A phenylalanine in a loop marks one edge of the binding site on our target, a CheW-like domain-containing protein from Nitrosomonadales. From there, a largely hydrophobic surface runs across several strands to a helix, with polar loops around the rim. The binder set against it was a 73-residue miniprotein.

Target sequence: MTIGLPRRYGAPLAAAQEWIGFEVANIKFLVPHAQVNEISEMPPVFRLPNTGRWLFGLVNLHGNLVPVFDLASLIGGACNTKSKTMLLVLGRGDAIAAIVVNGIPNRKRFGASNRTSLPAFPESIRDYISNAYAEEEQVWLELDHVRFFEMMAHRISG

Starting binder: MIVELEFEGRDSYIKIIYDPDTDERETIYRGPADYSADILENLIRELFKTSSKPEEGVEEIREVIDADEASYQ

Backbone model:
């Protein structure tokens, strides 16, 4: 019987979660591992006319059109040219889109014990950051990729 | 004049029908096409609201879609 000691001895890691960590313009981000559709080298990206820098264009992934967004442009910088750019494809079902990231995304395991206060970060991405997690001296920002994609997909309309 | 844009992919489909005189629109999509369909519909509407030559913009979009389809053959 663990009265007064819930989950410390039997199930404490149930709150820990698997993430994919990635970097854009020197800021470290997290998305749930289950939301990663594909990680690949950059494919040909076809730019659409009359769109801003926030949209790289469309890519054909396995016969389907997927938009590629430039999160770095919102942060106020370009992708790091010293790191290899990669395509991070996120989502399931009908709602799939991609972000250009710096370097190869990797797995991170964070739970409630890693939660920390939100640090300073660019105001332009404020609406897309929900939580922060710490590992030693590094802070990772949880990106609400669904909200980000929804806002970006409607950005062209008035 | 009615504007139509259509993409048929391996697992997806997008068709946009837009009437710039009435601002009426119908977008039909199937499969993993949600964001792309939204982007294309909004882009077409924006072209007719802000561009001096919106028909040329629509043709550029068609060229992109056609080139995208060819990139994986």
């Amino acid at each position: 019987m663990t009265i007064g000691l819930p989950r410390r001895y039997g199930a404490p890691l149930a709150a820990a979660q698997e993430w994919i960590g990635f970097e854009v313009a020197n800021i470290k981000f997290l998305v749930p591992h289950a939301q990663v559709n594909e990680i690949s080298e950059m494919p040909p990206v076809f730019r659409l006319p009359n769109t801003g820098r926030w949209l790289f264009g469309l890519v054909n992934l396995h016969g389907n059109l997927v938009p590629v967004f430039d999160l770095a442009s919102l942060i106020g910088g370009a992708c790091n040219t010293k790191s290899k750019t990669m395509l991070l494809v996120l989502g399931r079902g009908d709602a799939i889109a991609a972000i250009v990231v710096n370097g190869i995304p990797n797995r991170k395991r964070f739970g409630a014990s890693n939660r920390t206060s939100l640090p300073a970060f660019p105001e332009s991405i404020r609406d897309y950051i929900s939580n922060a997690y710490a590992e030693e001296e590094q802070v990772w920002l949880e990106l609400d990729h669904v909200r980000f994609f929804e806002m970006m997909a409607h950005r062209i309309s008035g | 004049m009615i504007v139509e844009l259509e993409f048929e992919g391996r697992d997806s489909y997008i068709k946009i029908i837009y009437d710039p005189d009435t601002d009426e629109r119908e977008t039909i999509y199937r499969g993993p096409a949600d964001y792309s369909a939204d982007i294309l519909e909004n882009l077409i509407r924006e072209l007719f609201k802000t561009s001096s030559k919106p028909e040329e913009g629509v043709e550029e979009i068609r060229e992109v879609i056609d080139a995208d389809e060819a990139s994986y053959q």

Every structure and every effect on binding below is a prediction model's educated guess, and none was measured. Each trial made a single change to the running best, which at first was the starting binder.

Trial 1 introduced Y35M, and the predicted verdict for binding was severe impairment. Y35, in the binder's first helix, had nestled among the target's P67, A95, I96, A97, F149 and E150. With methionine there, the binder could no longer be placed reliably. Methionine is hydrophobic too, but a thin, flexible chain probably cannot fill the space of a broad aromatic ring. Tyrosine stayed.

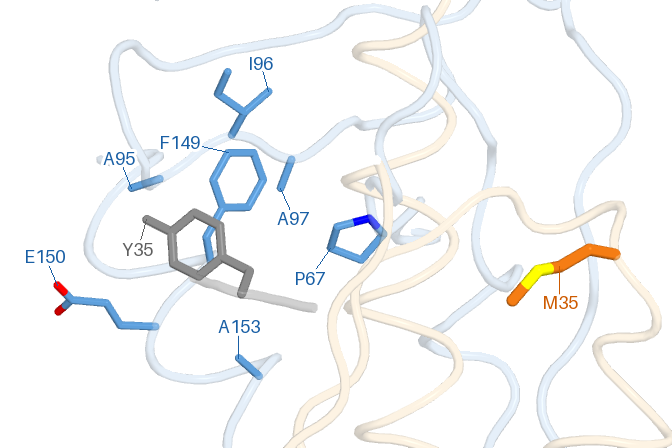
Y35M laid onto the earlier design's pose, with the old side chain in gray, the new one in orange, and target residues P67, A95, I96, A97, F149, E150 and A153 in blue. Here and below, any dashes link polar atoms that lie close in one sampled model; only those that persist from model to model count as bonds in the text.

The computed call for D34W in trial 2 was that binding stayed flat. The aspartate, at the start of the first helix, lay against the target's D94 and shared a backbone hydrogen bond with it. Tryptophan kept both interactions and reached target A95, while the binder's loop at positions 10 to 12 traded some contacts. The extra bulk brought no evident benefit and was not kept.

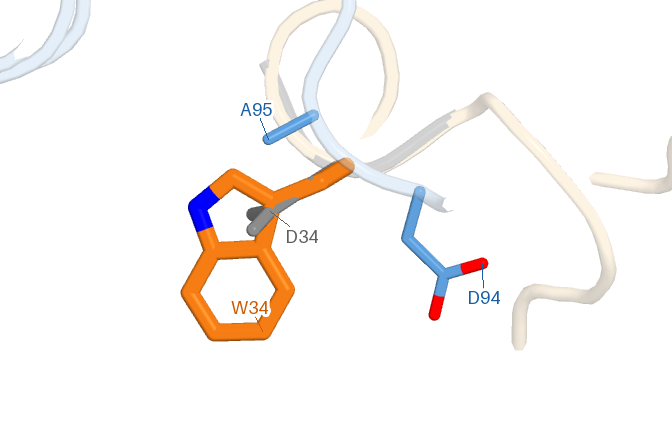
D34W beside target residues D94 and A95.

In trial 3, the I39W mutation badly compromised predicted affinity. I39 sat midway along the first helix, fitted against the target's L55, P67, F69 and A153, and its replacement left no trustworthy model of the complex. The likely reason is size: a hollow that suits isoleucine may have no room for tryptophan's double ring.

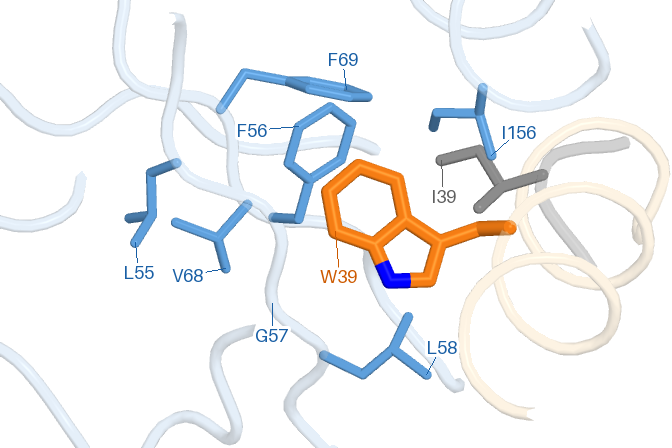
I39W with target residues L55, F56, G57, L58, V68, F69 and I156.

Trial 4 changed the binder by A67I, and what followed was a steep fall in expected binding. A67, in the second helix, rested on the target's F46, the phenylalanine at the site's edge. The isoleucine version had no dependable docked position. The helix presumably passes so close to F46 that a branched side chain pushes the partners apart.

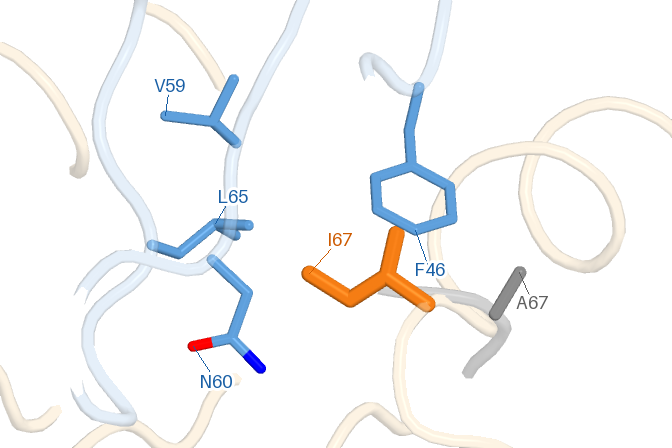
A67I with target residues F46, V59, N60 and L65.

The F7M variant of trial 5 showed essentially unchanged binding in the model. From the binder's first strand, phenylalanine and methionine both touched the target's L65, although binder S36 lost its packing against that leucine in the variant. This contact did not seem to require an aromatic ring, but with nothing gained, F7 remained.

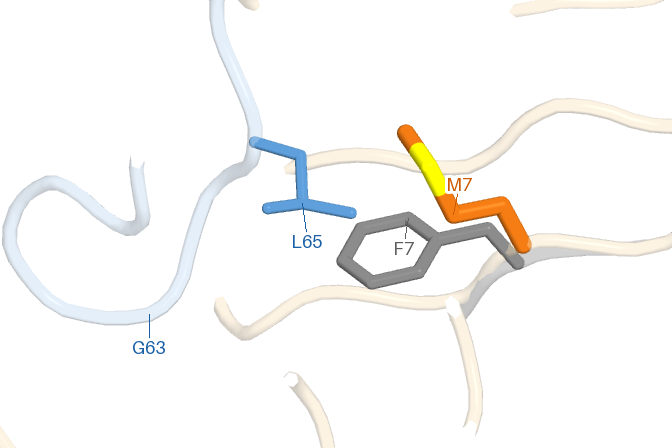
F7M near target residues G63 and L65.

Trial 6 examined G9L, and the predicted result was a loss relative to the running best. The glycine, in a binder loop, only grazed the target's G63 and N64. Leucine pressed against target N64 and L65, but the loop's backbone hydrogen bonds were rearranged: R10 lost its bond to target G63, and D11 swapped one to target N64 for one to G63. Binder F7 also came off L65. Disturbing the loop probably cost more than the new packing repaid.

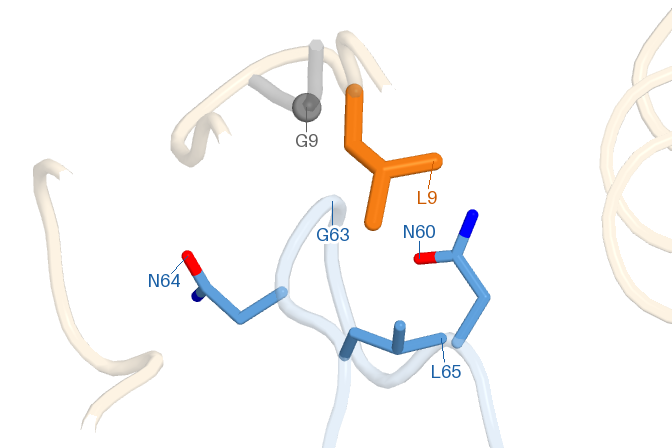
G9L among target residues N60, G63, N64 and L65.

With Y35G introduced in trial 7, the modelled verdict was much weaker binding. Glycine removed the entire side chain that had bridged the target's P67, its A95 to A97 stretch, and its F149 and E150, and no convincing complex emerged. Glycine can also loosen a helix, but since helix-friendly methionine fared badly too, the missing tyrosine ring is the simpler explanation.

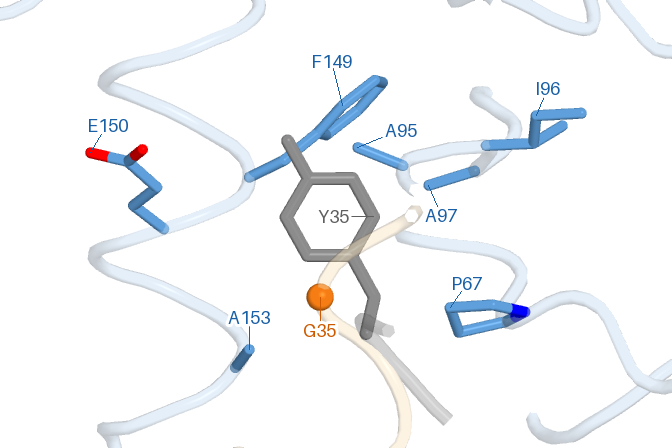
Y35G laid onto the earlier design's pose, with target residues P67, A95, I96, A97, F149, E150 and A153.

For R45A in trial 8, the call was that predicted binding held level. Neither arginine nor alanine at this first-helix position made lasting contact with the target. Some binder loop contacts shifted elsewhere, but the side chain itself appeared to contribute little, and the starting binder remained the running best.

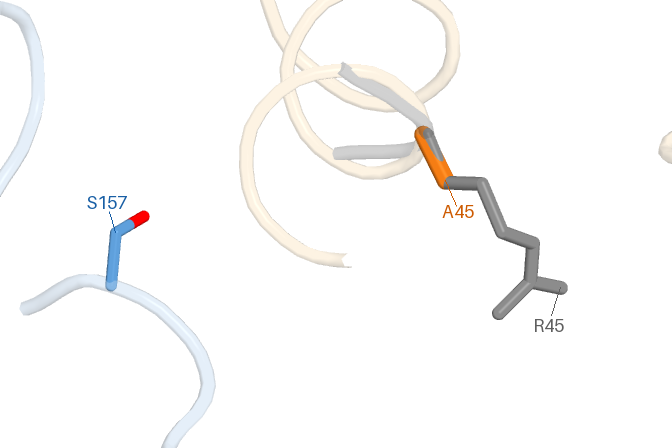
R45A with target residue S157.

The L47F mutation in trial 9 left computed affinity about where it was. Near the end of the first helix, leucine touched the target's N50. Phenylalanine touched both P49 and N50, while binder L43 gave up its own contact with N50. That looked like an even trade, and it was not carried forward.

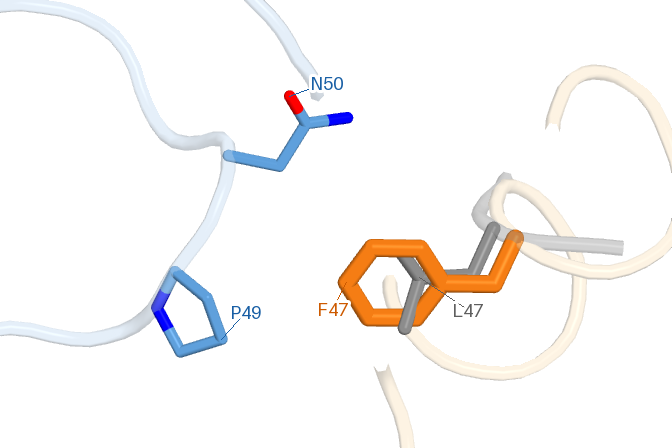
L47F beside target residues P49 and N50.

In trial 10 the binder was changed by S36L, and predicted binding was enhanced. The serine, in the first helix, had touched the target's L65 and hydrogen-bonded to its backbone. Leucine gave up that bond and lay against both L58 and L65 of the target, while binder Y35 lost contact with target P67. Covering a pair of greasy strand residues was plausibly worth more than the polar bond. S36L became part of the running best.

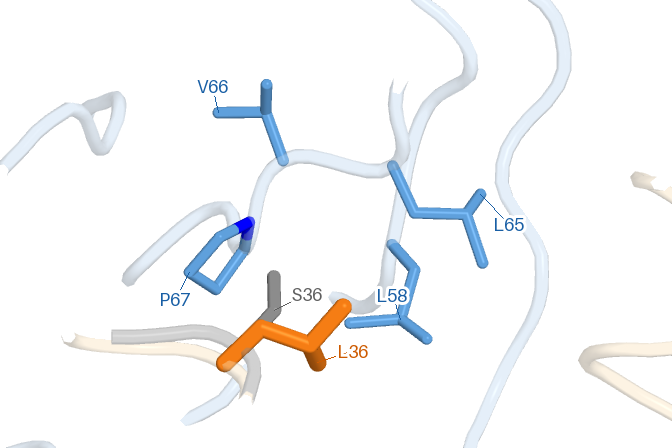
S36L with target residues L58, L65, V66 and P67.

Trial 11's R10K variant showed no real difference in expected binding. Lysine lost the arginine's hydrogen bond and packing with the target's H62, but kept the backbone bonds to target G63 and N64. This suggests that the binder loop holds on mainly through its backbone at this position. R10 was retained.

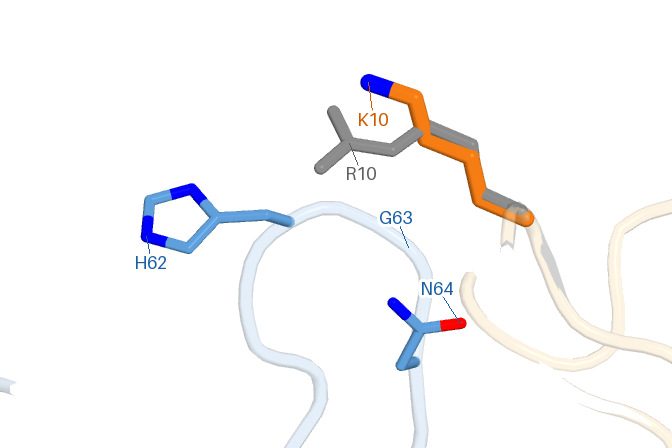
R10K next to target residues H62, G63 and N64.

Trial 12 looked at D34K, and the computed result was a gain over the running best. The local contacts did not explain it, since both residues shared a backbone bond with the target's D94 and lay against D94 and A95. Farther off, binder Y72 picked up target N60. Charge is a reasonable guess, as a negative side chain beside the acidic D94 became positive. Neutral tryptophan had not helped in the earlier background, so adding positive charge may matter more than removing negative charge. D34K was carried forward alongside S36L.

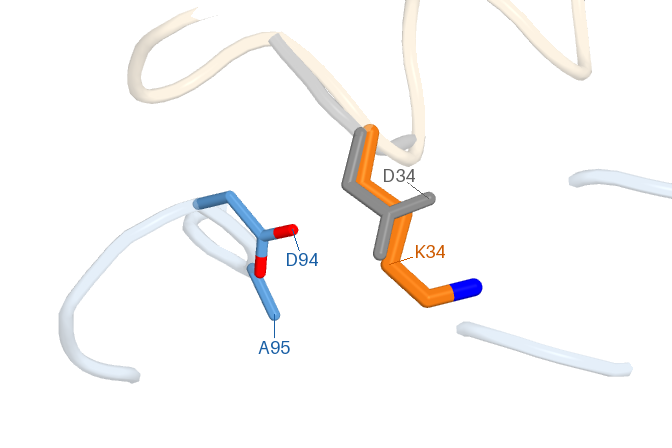
D34K beside target residues D94 and A95.

When D68A was introduced in trial 13, the predicted verdict was improvement. The aspartate, in the second helix, had hydrogen-bonded to the target's N60 and touched N60 and L65. Alanine bonded to N60 through its backbone and sat against target F46 and L65. Binder V64 and A67 also gained contact with F46, and V64 with target R47, though binder F7 and N42 lost contacts elsewhere. A small, uncharged side chain seems to have let the helix settle onto the phenylalanine. D68A joined the running best.

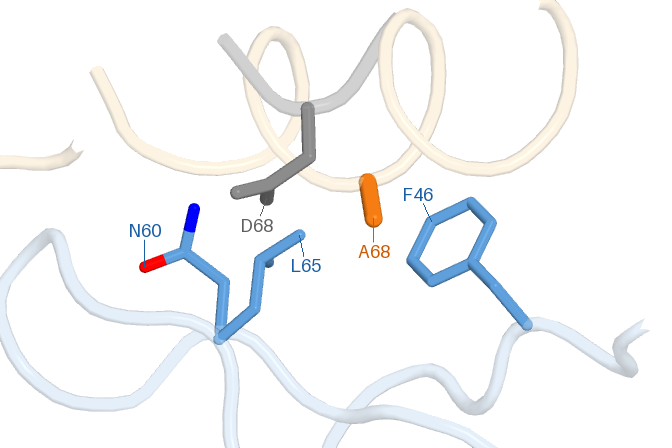
D68A with target residues F46, N60 and L65.

The call for D38I in trial 14 was flat binding in the model. In the first helix, aspartate touched the target's H154, and isoleucine extended that to A153. Binder K34 also formed a salt bridge with target E150, and binder F7 returned to target L65. The added contacts did not amount to an advantage, so D38 stayed.

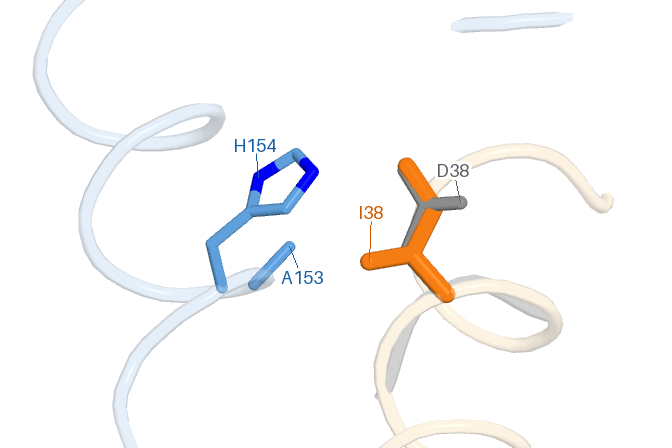
D38I beside target residues A153 and H154.

In trial 15, the G57Y mutation made little difference to predicted affinity. Glycine in the second helix had scarcely reached the target's P49, whereas tyrosine lay across P49 and N50. As with L47F, an aromatic ring on this target loop earned nothing, perhaps because the spot is too exposed to bury it well. The change was set aside.

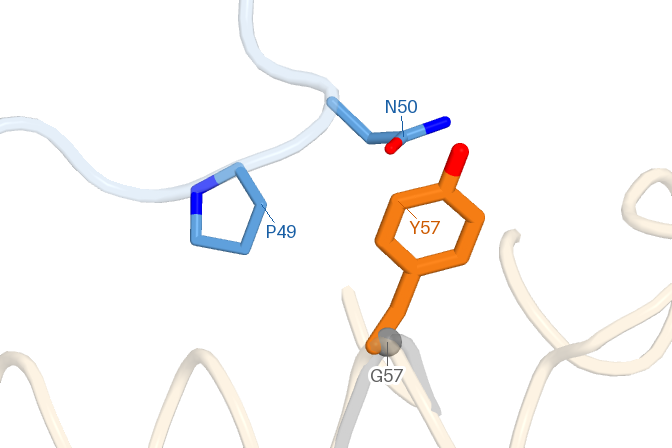
G57Y near target residues P49 and N50.

Trial 16 altered the binder by Y72E, with no net effect on computed binding. The tyrosine, in the binder's tail, had rested on the target's N60, H62 and G63. Glutamate kept H62 and hydrogen-bonded to the backbone of G63, while binder R10 regained its hold on H62. New polar contacts apparently balanced the lost packing, and Y72 was left in place.

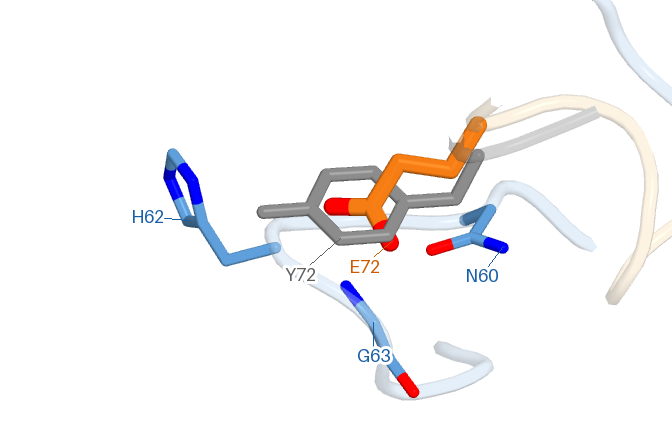
Y72E with target residues N60, H62 and G63.

Trial 17 examined N42R, and the predicted result was parity with the running best. The asparagine, in the first helix, just brushed the target's H154. Arginine made fuller contact with it but added no hydrogen bond or salt bridge. As at position 38, more contact with this end of the target's helix seemed to count for little, and the change was not adopted.

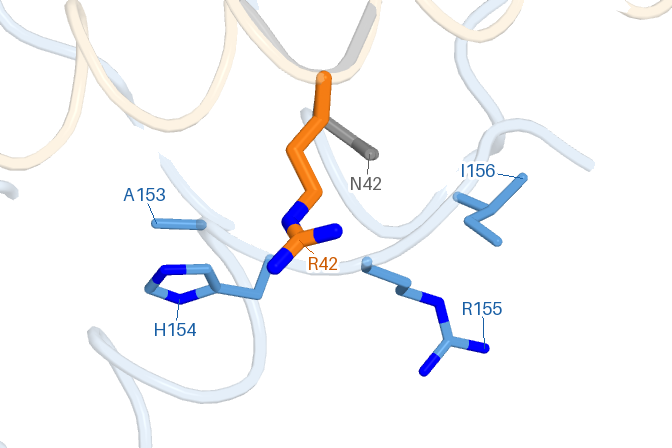
N42R with target residues A153, H154, R155 and I156.

The best design overall carried D34K/S36L/D68A. Its predicted binding ranked far above that of the starting binder, and its interface was modelled with confidence.

Final binder: MIVELEFEGRDSYIKIIYDPDTDERETIYRGPAKYLADILENLIRELFKTSSKPEEGVEEIREVIDAAEASYQ

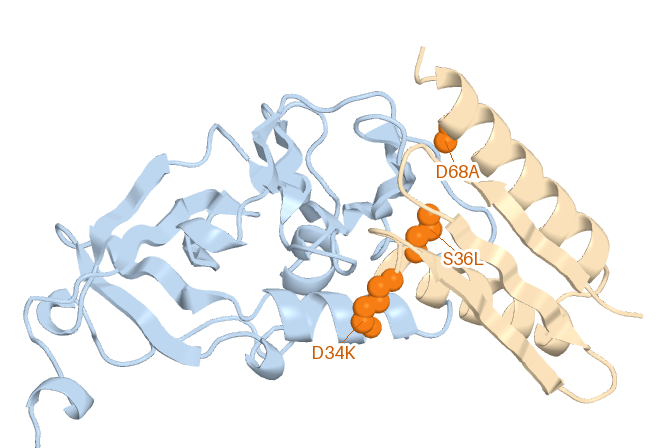
The whole final complex, with the target in pale blue, the binder in pale orange and the D34K/S36L/D68A side chains as orange spheres.

The predictions favor a binder whose first helix lays well-fitted hydrophobic side chains across the middle of the site. That means tyrosine at 35 between the target's I96 and F149, leucine at 36 over the target's L58 and L65, and isoleucine at 39 against the target's L55, P67 and F69. The second helix did best with alanine at both 67 and 68, close against the target's F46. Around the rim, the models favor backbone hydrogen bonds from binder positions 10 to 12 to the target's G63 and N64, and from positions 33 and 34 to the target's D94, with a positively charged lysine at 34.

The same predictions argue against swapping the ring at binder position 35 for something slimmer, adding bulk at 39 or 67, replacing the loop glycine at 9 with a large residue, or leaving aspartate at 34 or 68. The changes tried at 7, 10, 38, 42, 45, 47, 57 and 72 made little difference, even when they added contacts. On this target, a snug fit over the hydrophobic surface is expected to count for more than extra contact at the edges.